# Designing a minibinder against peptide deformylase

The target is bacterial peptide deformylase, the enzyme that removes the formyl group from newly made proteins.

Target sequence: MAIKEIVTHPSAYLRKKSAPVKKRYLGVQECQDFIDDMIDTMIKHDGIGLAAPQVAKNLNIIVALDGKNPLVFINPKLYRFSWGKVEVEEGCLSIPGVWGKVNRHRAVSVVALDRKGKRIRMRAKGMLAVILQHEVDHINGVLFIDKAKNIQEPLKM

The starting binder is a helical protein of 94 residues: SPELNALLDEVLERAVAIANEDEQNQIRIYMATAKQMLYDIRYFKERGSPDLPNAQQLLLNKAREFRDYIKSLGDSELGDYTYEVLMRAYDEVR

Modelled complex:
Amino acid sequence: MAIKEIVTHPSAYLRKKSAPVKKRYLGVQECQDFIDDMIDTMIKHDGIGLAAPQVAKNLNIIVALDGKNPLVFINPKLYRFSWGKVEVEEGCLSIPGVWGKVNRHRAVSVVALDRKGKRIRMRAKGMLAVILQHEVDHINGVLFIDKAKNIQEPLKM
Amino acid sequence: SPELNALLDEVLERAVAIANEDEQNQIRIYMATAKQMLYDIRYFKERGSPDLPNAQQLLLNKAREFRDYIKSLGDSELGDYTYEVLMRAYDEVR
């Protein structure tokens, strides 16, 4: 298993809409190894979420920590966005040193496959809801800086 | 380091234990934010970037905010301990 290089903005990988993963690909060892590499990469960098475009693969695969448990979502779709929102200060491993405030729904539902191709459907609240919205944006070529207010950036010369 | 990661986990567990569900989410966001700010410092340090001082200041400000938030939950000692652990982590990367 390998720690993947994280691509940084303005890499084209971050803006390309990712492709759905075919269920039969989940049975391929290379796909399972890649999922493990995503988890290892996220944990190595103390991340709480990671999307495949951030490691140069435009696939609909995201990983998110629920507490200490890494969850894998294949072809995630979000729905049932809560009325209530929360303002969250967000950063991204792919945009080092840049921070901004984003309004996220307090709760969302997700439908996806797990890494074994089994359907999952869950209601995410709190931190996990924020992570899922952030990571699903990535697979759609959307970065948090597109939605953020009060963006803080590194100084330019 | 494994020792600092264990201390950060201890802080998270202790802070969550005194908090309601909404407060627990805010604590998790503070911790995740602080950890990524440490990553940013490491990223800029390795590259000799002029952005390093700003990244350092963002972490210091966030660490103080996190401390004060925990104090507002009623555990001033845990707030101070949280700050101490984050400053140890900062010293490793700065």

The site consists mostly of target loops, including the stretch from Gly91 to Trp99 and the tail around Pro154, with Val88 on a strand and Met127 on a helix. The binder meets it mainly with its second helix. All structures and outcomes here come from computational predictions of the interface, and none has been measured.

Each step tests substitutions in the current lead, the best binder so far.

## Step 1: L58M

Q: Can I order L58M without worrying about losing binding?

A: The prediction says yes: binding should improve. Leu58, on the binder's third helix, only grazes the target's Gly97, Trp99 and Gln152. Methionine rests against Trp99 and Gln152, probably because its longer, flexible chain reaches farther. Although binder Asn25 loses its hydrogen bond to the backbone of target Met127, this variant becomes the lead.

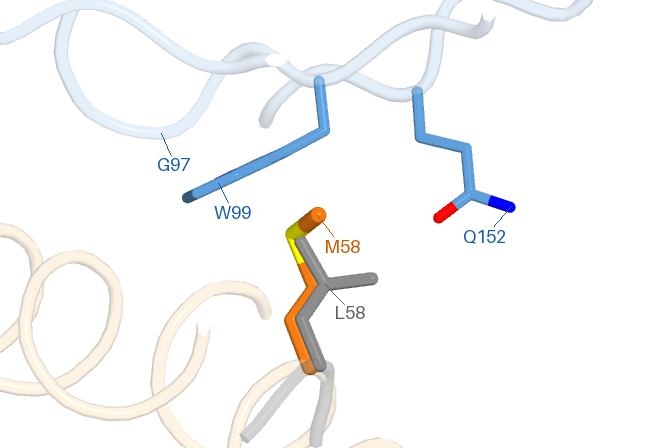
L58M beside Gly97, Trp99 and Gln152, with the old side chain in gray, the new one in orange and target residues in blue. Here and below, any dashes link polar atoms that lie close in one sampled model; some don't hold up in repeat predictions, and the text doesn't count them.

## Step 2: L78I

Q: Does L78I leave predicted binding better or worse than in the current lead?

A: Neither; it looks about equal. Position 78 lies on the binder's fourth helix, where neither of these similar hydrophobic residues makes steady contact with the target. Leu78 stays.

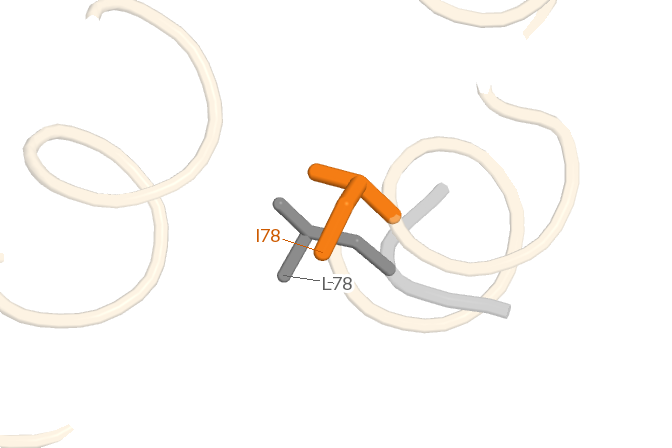
L78I, with no target residue near enough to be drawn.

## Step 3: M37F + Y43W

Q: Could M37F + Y43W give the binder a tighter hold?

A: No, the modelled hold stays similar. On the second helix, Phe37 lies against target Trp99 as methionine did, while Trp43 keeps tyrosine's contact with target Pro96 and also reaches Thr8.

Binder Tyr39 gains a hydrogen bond to the target's Leu93 backbone, but binder Gln36 leaves Leu93 and binder Asp40 loses its hydrogen bond to Trp99. The gains and losses may cancel, and neither substitution is kept.

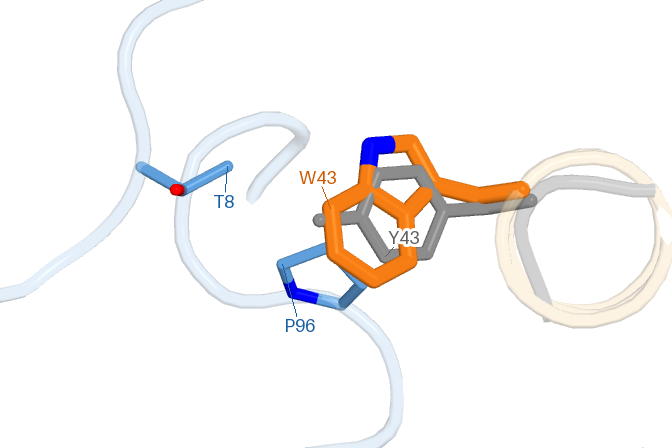
Y43W beside the target's Thr8 and Pro96.

## Step 4: D9I

Q: Does D9I reduce how well the binder holds on?

A: Yes, the predicted hold is reduced. Asp9, on the first helix, forms a salt bridge with target Lys68. Uncharged isoleucine cannot replace that pairing and finds no steady contact of its own, which likely explains the drop. Asp9 stays.

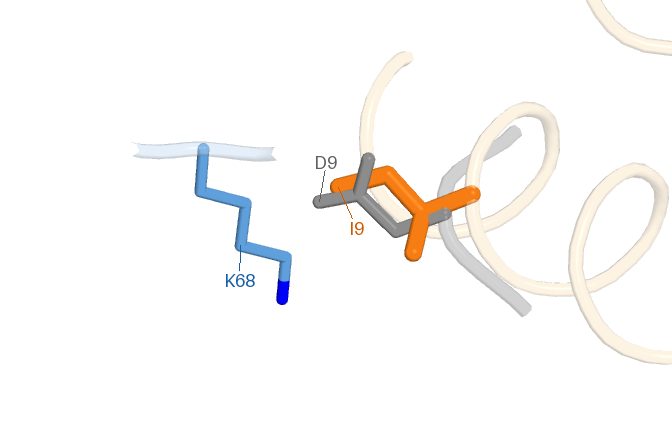
D9I beside the target's Lys68.

## Step 5: K35E + D51E

Q: What does K35E + D51E do to affinity?

A: It lowers predicted affinity sharply, and the variant cannot be placed on the target with confidence. In the lead, Lys35 on the second helix brushes target Asp46, and Asp51 on the third sits against target Pro154. Glu35 might repel Asp46, or the longer Glu51 might fit poorly, but their effects cannot be separated. Both are dropped.

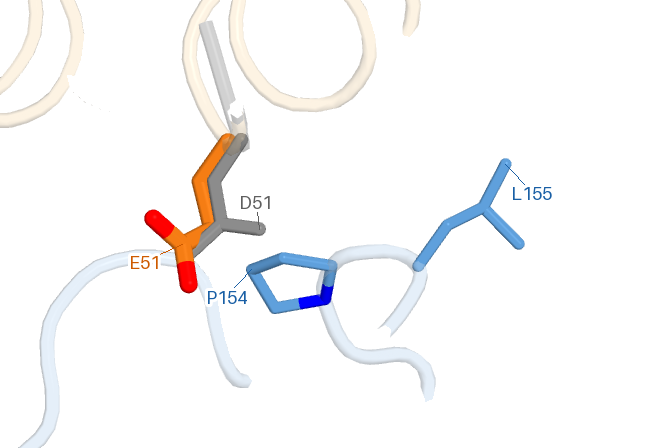
D51E near the target's Pro154 and Leu155, with the variant laid onto the earlier design's pose.

## Step 6: F44L

Q: Does the F44L variant bind less well than the current lead?

A: Yes, less well in the model. Phe44, on the second helix, covers target Pro96, Gly97 and Pro154, whereas leucine only skims Gly97. The lead's salt bridge between binder Arg42 and target Asp46 also disappears. A flat aromatic ring seems to suit these prolines better than a smaller, branched chain, and Phe44 stays.

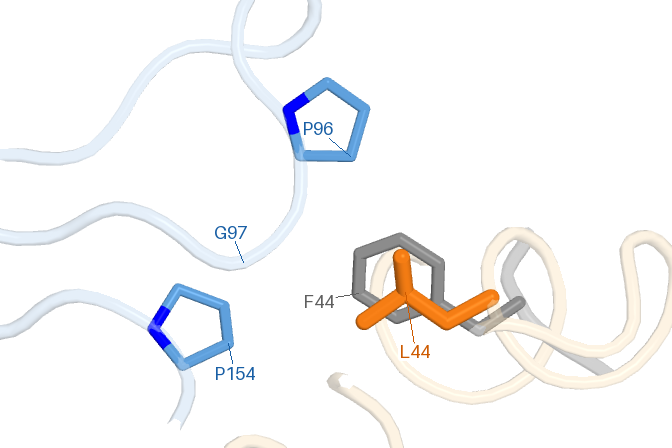
F44L beside the target's Pro96, Gly97 and Pro154.

## Step 7: R42N + D51W

Q: Can I order R42N + D51W without worrying about losing binding?

A: No, binding is expected to drop. Asn42, on the second helix, gives up arginine's salt bridge to target Asp46. Trp51 keeps the contact with target Pro154 and adds Leu155, but binder Asn54 loses a hydrogen bond to the target's Glu153 backbone. The extra packing apparently fails to offset these losses, though neither substitution can be blamed alone. The lead is unchanged.

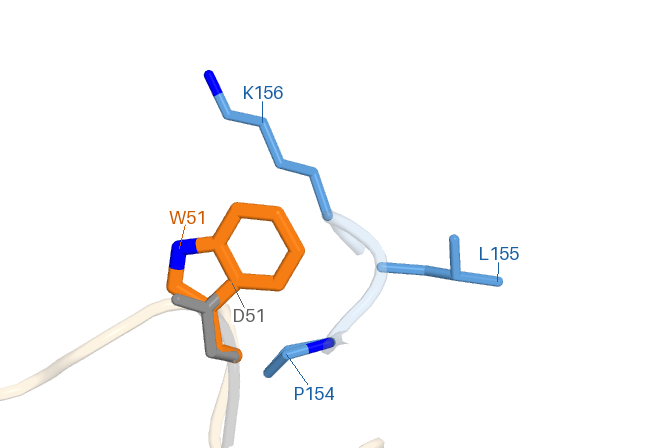
D51W beside the target's Pro154, Leu155 and Lys156.

## Step 8: D40S

Q: Does D40S leave the binder binding better or worse?

A: Neither; computed binding is about equal. Asp40, on the second helix, nestles against target Pro96 and Gly97 and hydrogen-bonds to Trp99 and the Gly97 backbone. Serine keeps only the backbone bond. Binder Thr33 and Gln36 also slip off Trp99, and Gln36 off Leu93.

The contacts do not explain why so much loss is tolerated, although the surviving bond may be the one that matters. Asp40 stays.

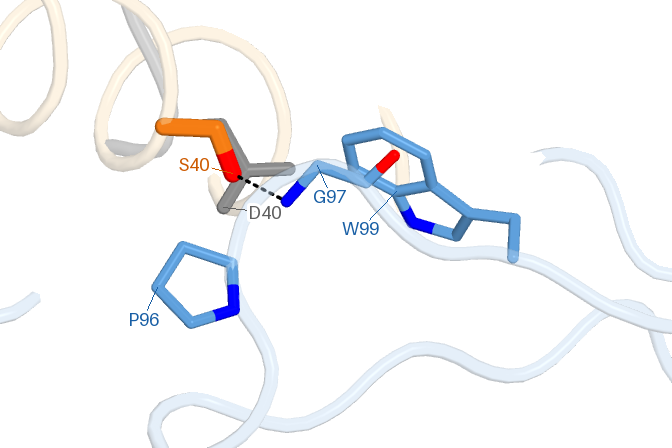
D40S beside the target's Pro96, Gly97 and Trp99.

## Step 9: Y43D

Q: Could Y43D tighten the binder's hold?

A: No, the predicted hold is far looser, with no reliable binding position. Tyr43 lays its ring against target Pro96. Short, charged aspartate offers little nonpolar surface to a proline, a plausible cause of the decline. Tyr43 stays.

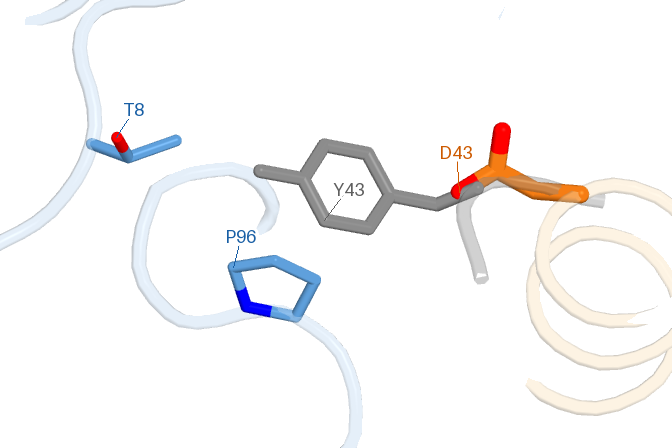
Y43D near the target's Thr8 and Pro96.

## Step 10: F44N

Q: Does F44N weaken the hold on the target?

A: Yes, greatly in the prediction, which settles on no trustworthy arrangement of the complex. Small, polar asparagine presumably cannot cover target Pro96, Gly97 and Pro154 as phenylalanine does. It fares worse than leucine, suggesting that both size and nonpolar character count here. Phe44 stays.

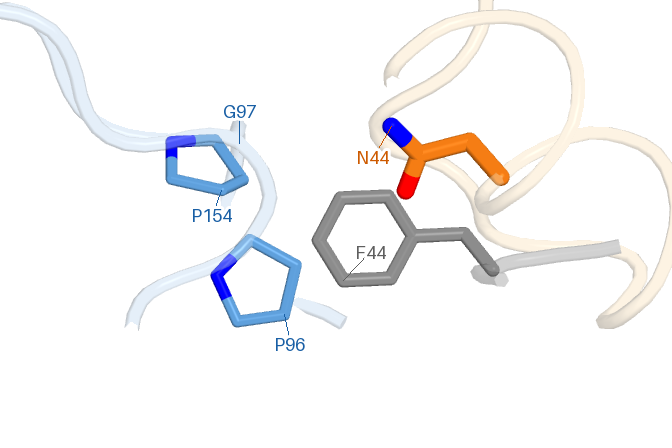
F44N near the target's Pro96, Gly97 and Pro154.

## Step 11: I29M

Q: What does I29M do to affinity?

A: It raises predicted affinity. Ile29, on the second helix, touches target Val88 and Met127, while methionine makes steady contact only with Met127. The contacts therefore do not account for the gain, though an unbranched chain may settle more easily on this hydrophobic patch. Met29 joins Met58 in the new lead.

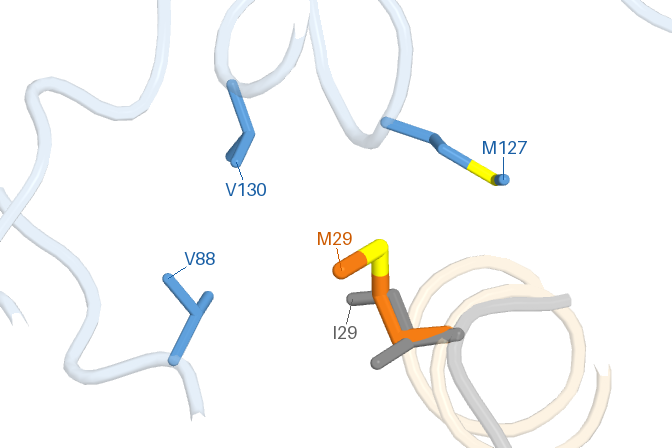
I29M beside the target's Val88, Met127 and Val130.

## Step 12: Y43V

Q: Does the Y43V variant bind less well than the current lead?

A: Yes, far less well by prediction, and its placement on the target is uncertain. Valine is hydrophobic but probably too short to replace tyrosine's ring against target Pro96. Being nonpolar is apparently not enough here, so Tyr43 stays.

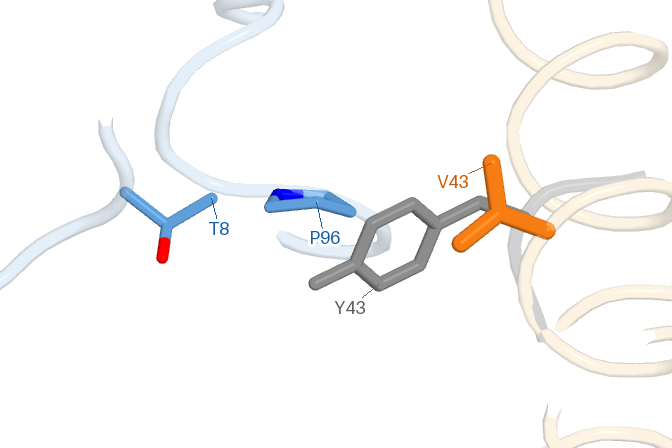
Y43V near the target's Thr8 and Pro96.

## Step 13: Y43H

Q: Can I order Y43H without worrying about losing binding?

A: No, predicted binding falls steeply. Histidine still touches target Pro96, but binder Gln36 loses contact with target Cys92, and the salt bridge from binder Arg42 to target Asp46 breaks. The smaller, more polar ring may seat the helix less well. Since tryptophan was tolerated alongside M37F, this position seems to need a large aromatic. Tyr43 stays.

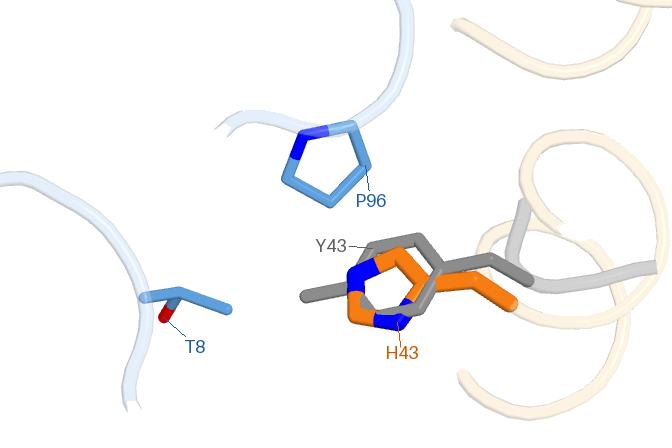
Y43H beside the target's Thr8 and Pro96.

## Step 14: N25G

Q: Is binding better or worse with N25G?

A: Worse, according to the model. Asn25, early in the second helix, lightly touches target Gly126 and Met127, and glycine makes no steady contact. Binder Lys35 gains contact with target Asp46, while binder Asp22 loses its salt bridge to target Arg106. Removing the side chain may cost both contact and helix stability. The substitution is dropped.

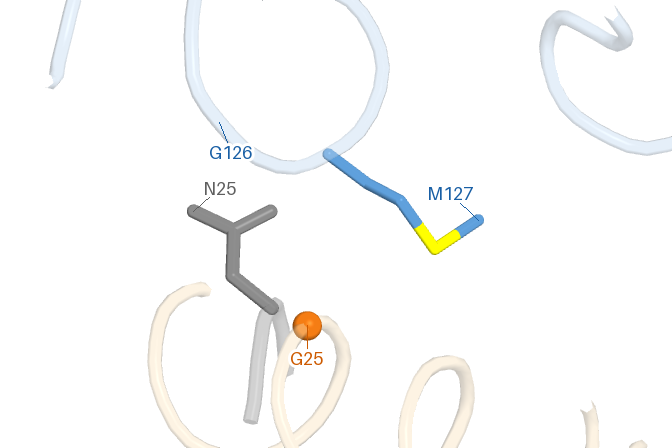
N25G beside the target's Gly126 and Met127.

## Step 15: R42E

Q: Could R42E give the binder a tighter hold?

A: No, the expected hold is looser. Glutamate cannot form arginine's salt bridge with target Asp46 and may be repelled instead. Binder Asp51 also leaves target Pro154, and binder Asn54 loses its hydrogen bond to the target's Glu153 backbone. Together with step 7, this suggests that a positive charge belongs here. Arg42 stays.

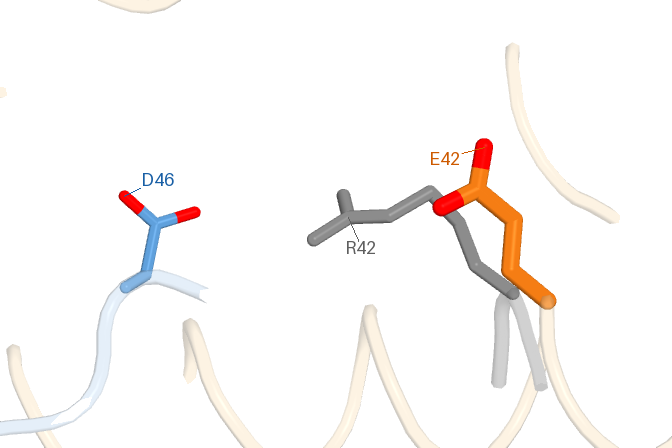
R42E beside the target's Asp46.

## Step 16: V16K + N25D

Q: Does V16K + N25D reduce how well the binder holds on?

A: No, the modelled hold becomes firmer. Position 16, on the first helix, has no steady target contact as valine or lysine. Where asparagine made only glancing contact, Asp25 sits against target Gly126 and Met127 and hydrogen-bonds to the Met127 backbone. The salt bridge from binder Asp22 to target Arg106 is lost.

A carboxylate is a good acceptor for a backbone NH, which could explain the gain, but an indirect effect of Lys16 cannot be excluded. Both substitutions are kept.

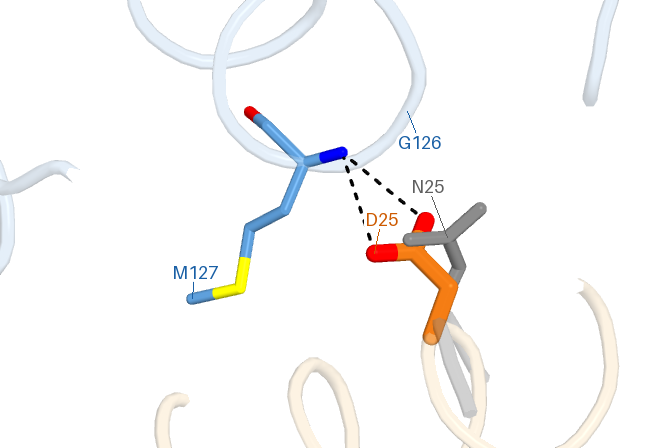
N25D beside the target's Gly126 and Met127.

## The final design

The best design carries V16K + N25D + I29M + L58M. It is predicted to bind far better than the starting binder, with a confidently modelled interface.

Final sequence: SPELNALLDEVLERAKAIANEDEQDQIRMYMATAKQMLYDIRYFKERGSPDLPNAQQMLLNKAREFRDYIKSLGDSELGDYTYEVLMRAYDEVR

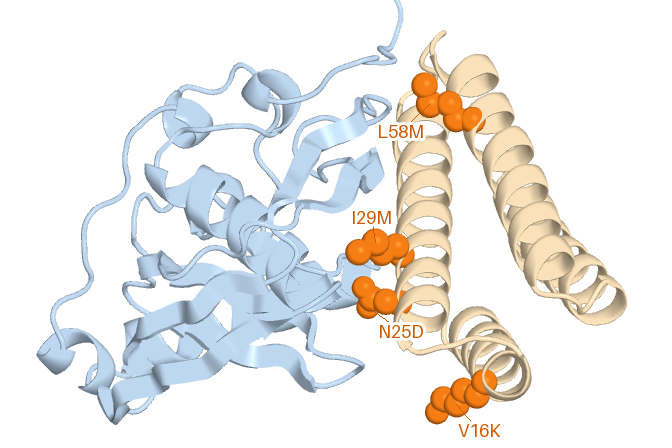
The whole final complex, with the target in pale blue, the binder in pale orange and side chains that differ from the start as orange spheres.

## What this target wants from a binder

The predictions favor large aromatics at binder positions 43 and 44, against the target's Pro96 region. They also favor methionine at 58, against target Trp99 and Gln152, and at 29, which in the final design touches both Val88 and Met127. Binder Gln36 and Tyr39 add packing around target Leu93, though neither was varied.

Among polar contacts, the models favor binder Asp9 opposite target Lys68 and binder Arg42 opposite target Asp46. Aspartate at 25 suits the target's Met127 backbone, with the caveat that it was tested only alongside Lys16. Position 40 accepts aspartate or serine, both bonding to the target's Gly97 backbone.

The predictions argue against smaller side chains at 43 or 44, glycine at 25, removing or reversing the charges at 9 and 42, and combining glutamates at 35 and 51.